# A minibinder against a prephenate dehydrogenase family protein

The surface covered by the binder was a largely hydrophobic stretch of strands and neighbouring helices. It belonged to a prephenate dehydrogenase/arogenate dehydrogenase family protein from Erysipelotrichaceae, and the sequence used may represent only one domain.

Target sequence: MKTAVIGSGSWGTALAQTLQDNGQDVIVYGVDDREIRDINENHKNSKYFGDIQLNPGLKATTDINAVRDADVVVLAVPSIAIEPIVREVDAILEKPAVFVNVAKGSHPVTNER

Starting binder, 63 residues: MRFFDIEPAPDSAAGERPVILERTPDGEQVPVGYTDDEPPPDPDVRAAHMVARALLALFRRLA

Structure prediction before any mutation:
């Protein structure tokens, strides 16, 4: 089962690591080239976790097309970004996928669809 | 497409017991399970449950 984690911030990185440690095939999608390179090349997310070593097998990308074969799409982005990113991912998926939102702060203003 | 939200249970003050909510096409949220329960055989709900368990494991690590 292939899992795409959308968001390379603190929650996205930590959750992706946990999912991969649990035996899932995980790819992290993020928009910040520096964060993505830090994960892929240094196996760290220095902005959020300093020198903590991530699983060397954890892969990240800035190319949203890399998620097109995902079975599960985990949304770890701010609530305002959810609708646009779900629309974009849904348009490129090769097969039906399950979307799972783990965004913090379920306030009516920030989590309204 | 099926869409699930993973949220803290309303009354889970101490242990954080994430609830799995399915978002209907109308935008309603319907509880379909809790992380500490056996998920139904629905493969899509089981996938959401897997994510919820990972989130719970992460939360316990941070406690």
């Amino acid at each position: 089962m292939k899992t795409a984690v959308i968001g390379s911030g603190s929650w996205g990185t930590a959750l992706a690591q946990t999912l991969q440690d649990n035996g899932q095939d995980v790819i992290v999608y993020g928009v910040d080239d520096r964060e993505i390179r830090d994960i892929n090349e240094n196996h760290k997310n220095s902005k959020y976790f300093g020198d903590i070593q991530l699983n060397p097998g954890l892969k990240a990308t800035t190319d949203i097309n890399a998620v097109r074969d995902a079975d599960v799409v985990v949304l770890a982005v701010p609530s305002i970004a959810i609708e646009p990113i779900v629309r974009e991912v849904d348009a490129i998926l090769e097969k039906p996928a399950v979307f799972v939102n783990v965004a913090k702060g379920s306030h009516p203003v920030t989590n309204e669809r | 497409m099926r869409f699930f939200d993973i949220e803290p249970a309303p009354d889970s003050a101490a242990g954080e017991r994430p609830v799995i909510l399915e978002r209907t096409p109308d935008g309603e949220q319907v509880p379909v399970g809790y992380t500490d329960d056996e998920p139904p055989p629905d493969p899509d709900v089981r996938a959401a449950h897997m994510v919820a368990r990972a989130l719970l494991a992460l939360f316990r690590r941070l406690a």

The binder's first strand paired with the target's backbone at F99 and N101, while its helix lay across target residues including W11, L19, V74 and V100. All structures and outcomes here were predicted, with no affinity measurements behind them. Each variant was built on, and compared with, the best design so far, called the working design. Mutated positions always belong to the binder.

## Along the binder's helix

The first variant combined A to R at position 57 with F to Y at position 59. Its predicted binding outlook was neutral. A57 had only grazed the target's T18, whereas arginine rested on it and hydrogen-bonded to N22. Tyrosine reached the target's W11, where F59 had made no lasting contact. The added contacts brought no evident advantage, and neither mutation was kept.

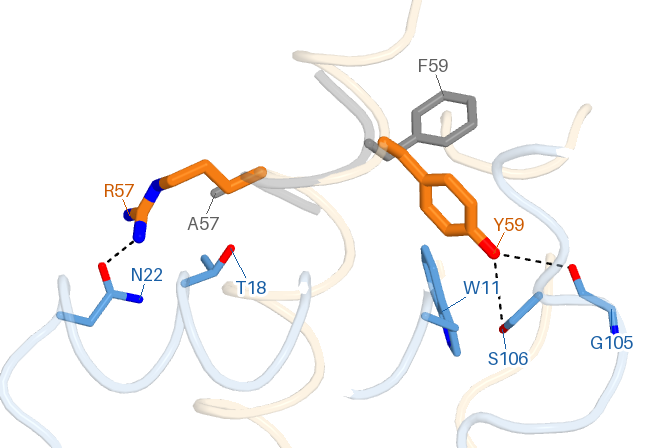
F to Y at position 59 and A to R at position 57 near target W11, T18 and N22, with old side chains gray, new ones orange and target residues blue. The close-ups each come from a single predicted structure, whose polar contacts are dashed; only those that persist from model to model count as bonds in the text.

With F to W at position 4 and A to Y at position 54, modelled affinity fell far below that of the working design. Tryptophan preserved the contact with target V98 and the backbone pairing. Tyrosine exchanged the target's T18 for N22 and Q24 while keeping L19, and binder M50 lost Q24. Either larger ring might have been responsible, and both were dropped.

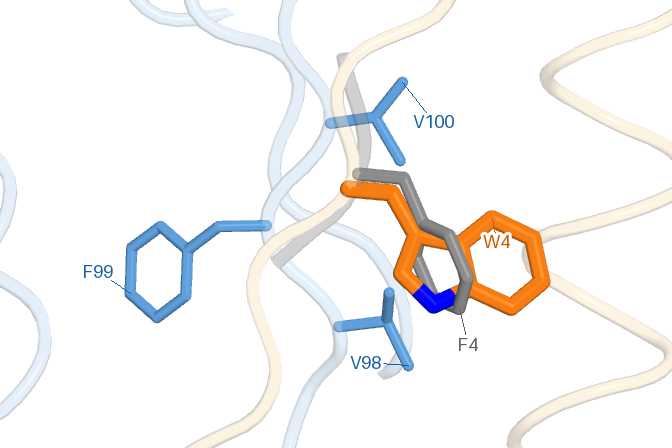
F to W at position 4, beside target V98, F99 and V100.

Changing Q to R at position 29 and A to L at position 47 seemed to leave predicted affinity intact. Position 29 had no persistent target contact with either side chain. Alanine had just brushed the target's M1 and V72, while leucine settled against both and V98. Despite the fuller packing, the working design stayed unchanged.

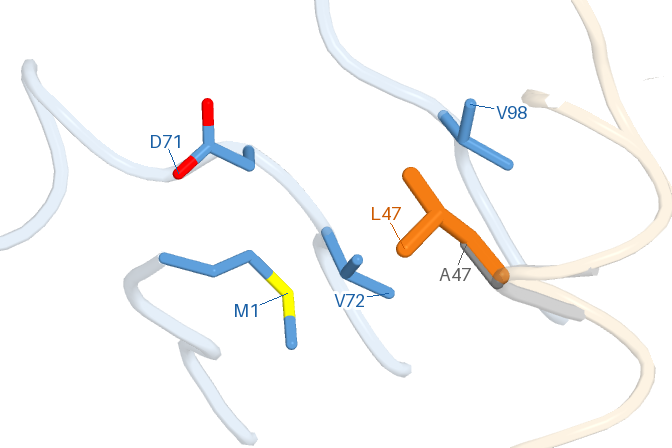
A to L at position 47, among target M1, V72 and V98.

For R to P at position 23 with L to I at position 55, the computed outlook was strongly negative, and the model could not place the binder reliably. R23 had scarcely met target N101, but proline removes a backbone hydrogen-bond donor and may have disturbed the binder's second strand. L55 had lain against target W11 and V102, and isoleucine, branched nearer the backbone, may have fitted less well. Both were discarded.

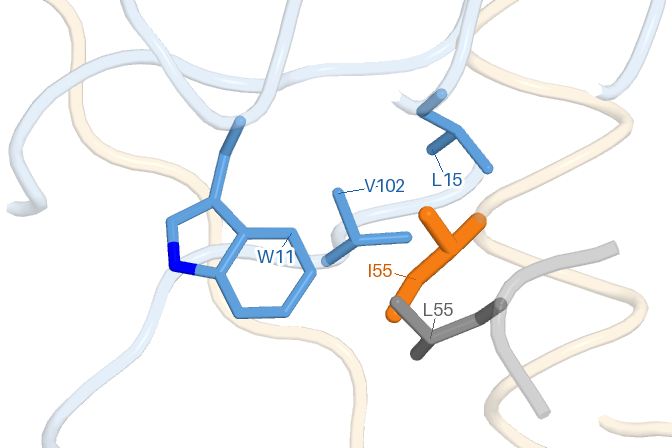
L to I at position 55 near target W11, L15 and V102, with the variant laid onto the earlier design's pose.

Pairing A to L at position 47 with H to Y at position 49 improved predicted affinity, and this variant became the working design. Leucine again filled in against target M1, V72 and V98, although binder I6 lost target V102. Neither residue at position 49 made a steady target contact. Since L47 had previously appeared in a neutral variant, its packing alone did not explain the gain.

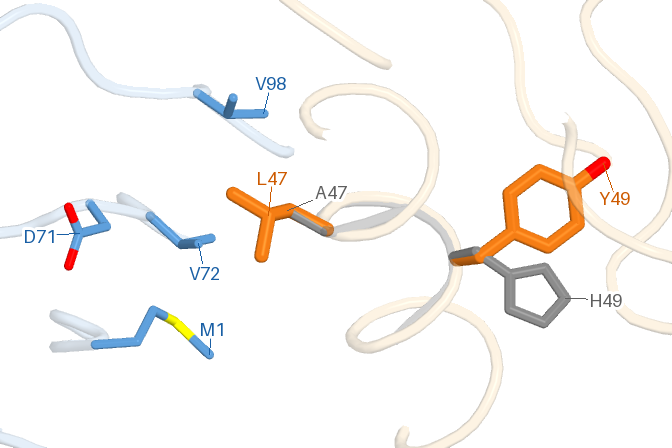
A to L at position 47 and H to Y at position 49, with target M1, V72 and V98.

## The paired strand and the helix beside it

Mutating R to Y at position 2 and V to A at position 51 appeared to diminish modelled affinity severely, leaving no dependable pose. R2 had bonded to target F99 through its backbone, which tyrosine could also do in principle. V51 had nestled against target V74 and V100, so alanine may have left a cavity. The pair was set aside.

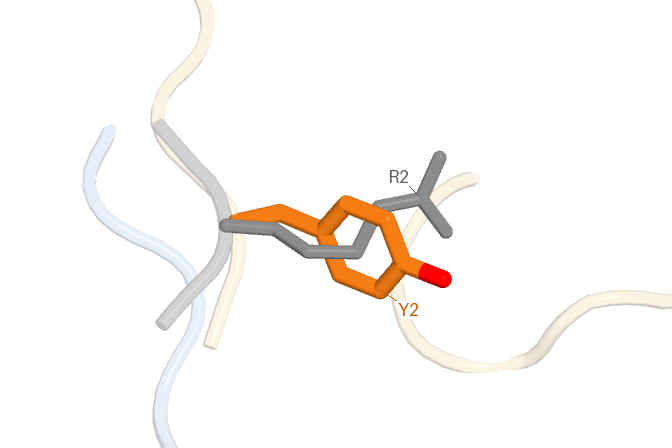
R to Y at position 2, with no target residue close enough to be drawn.

The predicted outlook for F to M at position 4 with D to N at position 44 was also strongly negative. Asparagine kept the aspartate's contact with target V98, but methionine lost the one made by the ring. Backbone pairing at position 4 survived. Farther along, binder I6 lost a backbone bond to target G105 and binder E7 left K104, suggesting a shifted strand. Neither mutation was carried forward.

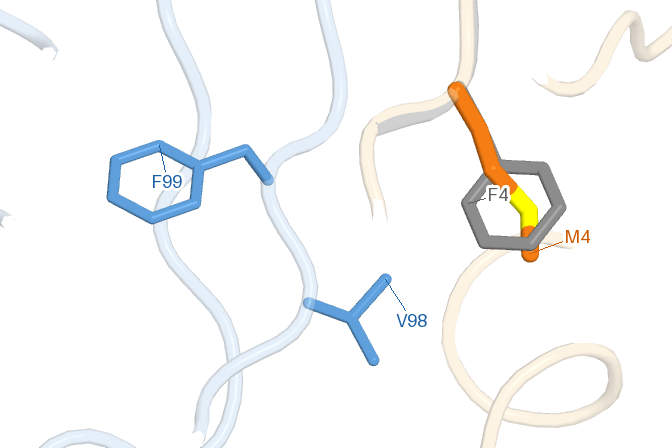
F to M at position 4, beside target V98 and F99.

After F to M at position 3 and V to W at position 51, computed affinity was far lower. Methionine kept target F99 and reached V86 but gave up L75 and N101. Tryptophan extended beyond V74 and V100 to the target's T3, L19 and V72, while binder M50 and A54 lost contacts. Its bulk may have displaced the helix, and the variant was rejected.

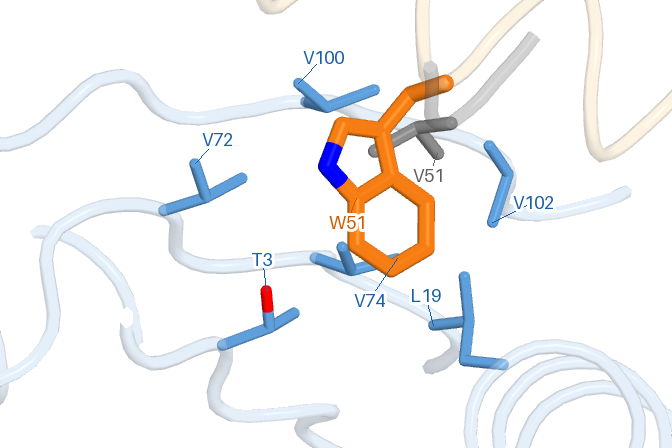
V to W at position 51, among target L19, V72, V74 and V100.

Combining F to M at position 3 with A to I at position 48 seemed to weaken predicted binding greatly, so it too was dropped. Methionine now held only target F99. Isoleucine met target V98 and V100, where alanine had skimmed V100, but binder M50 and L58 lost contacts. Both variants with M3 had lost target L75 and N101 at that position, suggesting that the flat phenyl ring mattered, though it was never replaced alone.

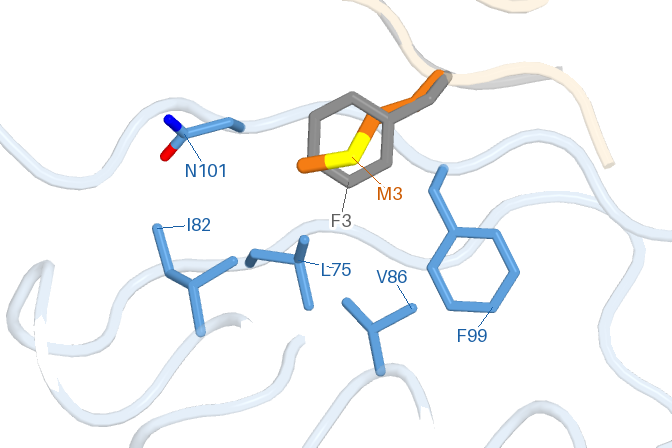
F to M at position 3, near target L75, F99 and N101.

## The helix end at target W11

For E to R at position 28 with F to Y at position 59, the predicted outlook was positive, and both entered the working design. Position 28 made no lasting target contact before or after. F59 had by now come to touch target W11 and G105, and tyrosine kept only W11. Binder I6 regained target V102 but lost its bond to G105. These contacts offered no clear explanation, and Y59 had earlier been part of a neutral variant.

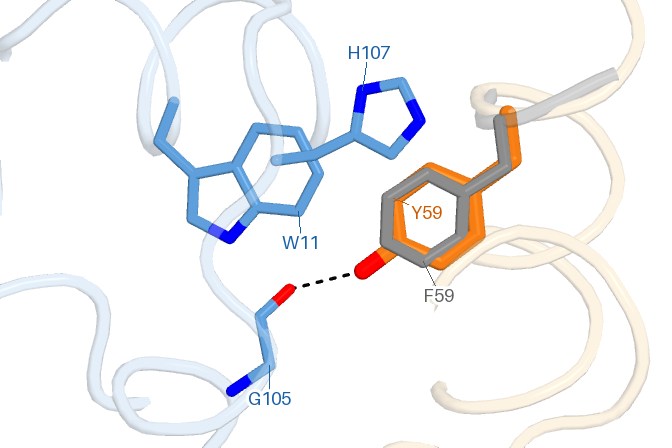
F to Y at position 59, near target W11, G105 and H107.

With L to Q at position 58 and Y to R at position 59, modelled affinity declined, and the working design stood. Glutamine kept the target's A14 and L15 but lost W11, and arginine only grazed W11 where tyrosine had rested on it. The broad indole ring probably preferred nonpolar or aromatic neighbours.

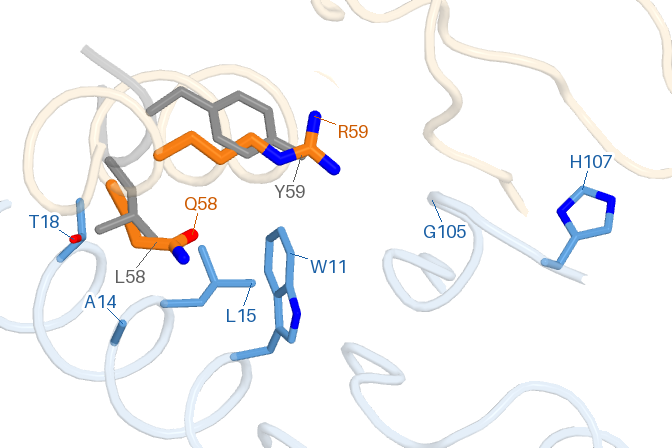
L to Q at position 58 and Y to R at position 59, around target W11, A14 and L15.

## The central contacts and their margins

Changing M to W at position 1 and F to V at position 4 appeared to cut predicted affinity sharply. Tryptophan kept target F99 and traded V86 for contact and a hydrogen bond with D90. Valine maintained the backbone pairing but lost target V98, as did binder L47. The new polar bond evidently did not offset the losses, and neither mutation was kept.

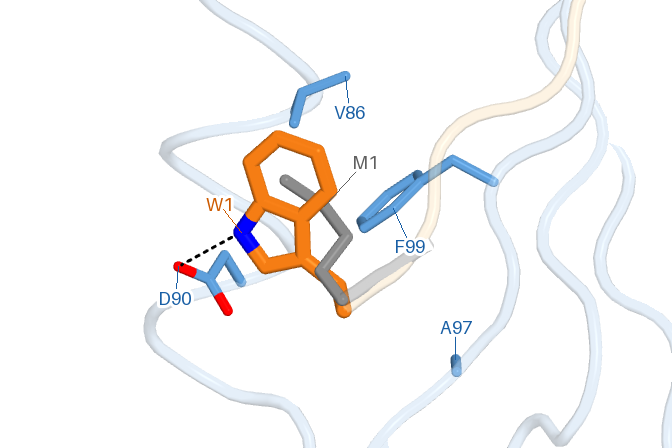
M to W at position 1, near target V86, D90 and F99.

The computed outlook for M to P at position 50 with V to T at position 51 was strongly negative. Proline, which tends to break helices, lost the methionine's contacts with target M1 and Q24. Threonine sat against target W11, L15 and V102 instead of V74 and V100, implying that the helix had moved. Binder E7 also lost its salt bridge to target K104. The variant was discarded.

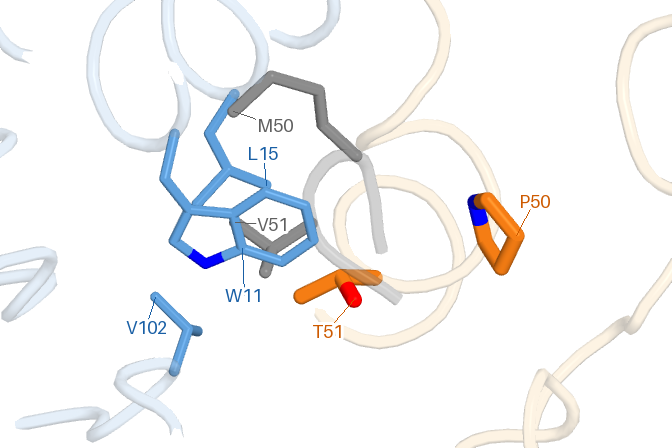
V to T at position 51 and M to P at position 50 near target W11, L15 and V102, with the old binder laid onto the new pose.

With F to Y at position 4 and A to L at position 54, predicted affinity diminished, and both were dropped. Tyrosine retained target V98 and the backbone bonds, while leucine added the target's T18 and N22 to the alanine's L19. The contacts did not account for the decline, although every variant replacing F4 had now fared worse.

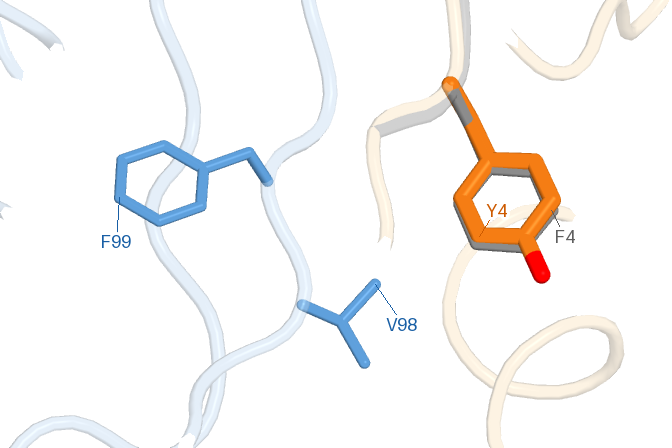
F to Y at position 4, beside target V98 and F99.

Mutating P to F at position 18 and A to Y at position 54 seemed to enhance modelled affinity, and both joined the working design. Phenylalanine lightly touched target G105, where proline had made no steady contact. Tyrosine spread from the target's L19 onto T18 and N22, a mixed surface plausibly suited to a ring with a polar tip. Neither mutation was isolated, but the result cast suspicion on W4 in the earlier variant containing Y54.

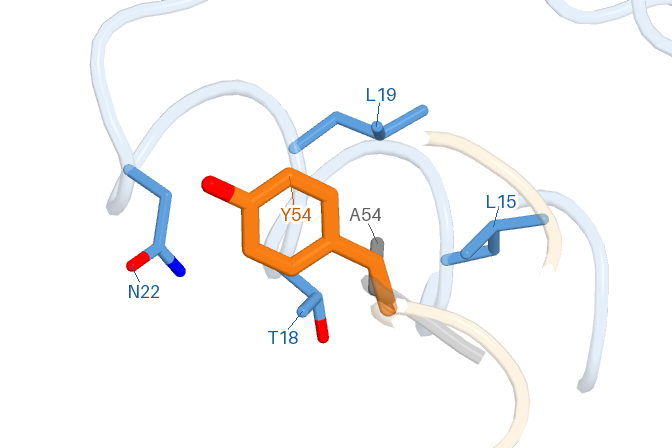
A to Y at position 54, near target T18, L19 and N22.

For D to E at position 5 with L to N at position 47, the predicted outlook was neutral. Glutamate kept the hydrogen bond to target N101 and also lay against it. Asparagine held target V72 but lost M1 and V98, so leucine's wider packing appeared dispensable in this combination. The working design was retained.

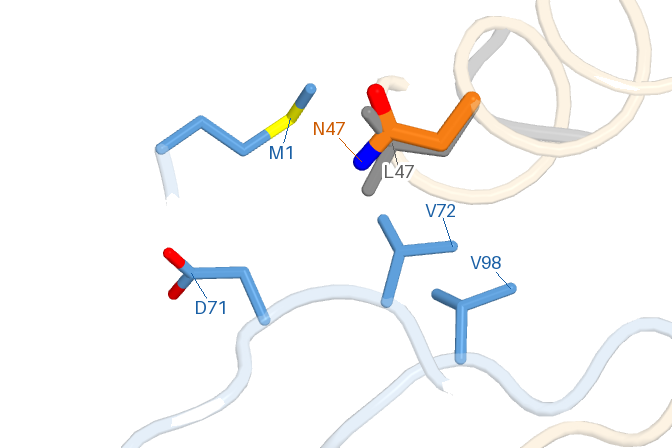
L to N at position 47, among target M1, V72 and V98.

## The interface as a whole

The best design carried F18, R28, L47, Y49, Y54 and Y59. It was predicted to bind far better than the start, with a confidently modelled interface.

Final binder: MRFFDIEPAPDSAAGERFVILERTPDGRQVPVGYTDDEPPPDPDVRLAYMVARYLLALYRRLA

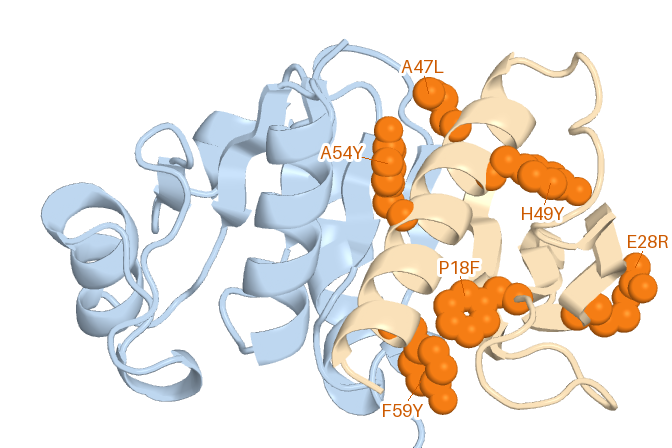
The final complex, with the target pale blue, the binder pale orange and side chains that differ from the start as orange spheres.

Because mutations came in pairs, the preferences at single positions were inferences. The predictions favored a binder strand paired with target F99 and N101, with phenylalanine at position 3 against target L75 and F99, and another at position 4 against V98. On the binder's helix, they favored a compact valine at 51 against target V74 and V100, and leucines at 55 and 58 with an aromatic ring at 59 around target W11. Tyrosine was accommodated at 54 beside target T18, L19 and N22, and position 47 tolerated varied side chains.

The predictions argued against replacing F3, F4 or V51, introducing proline into the binder's strands or helix, and substituting flexible polar side chains at both 58 and 59. Extra contacts alone were a poor guide to predicted affinity when the central hydrophobic fit had been disturbed.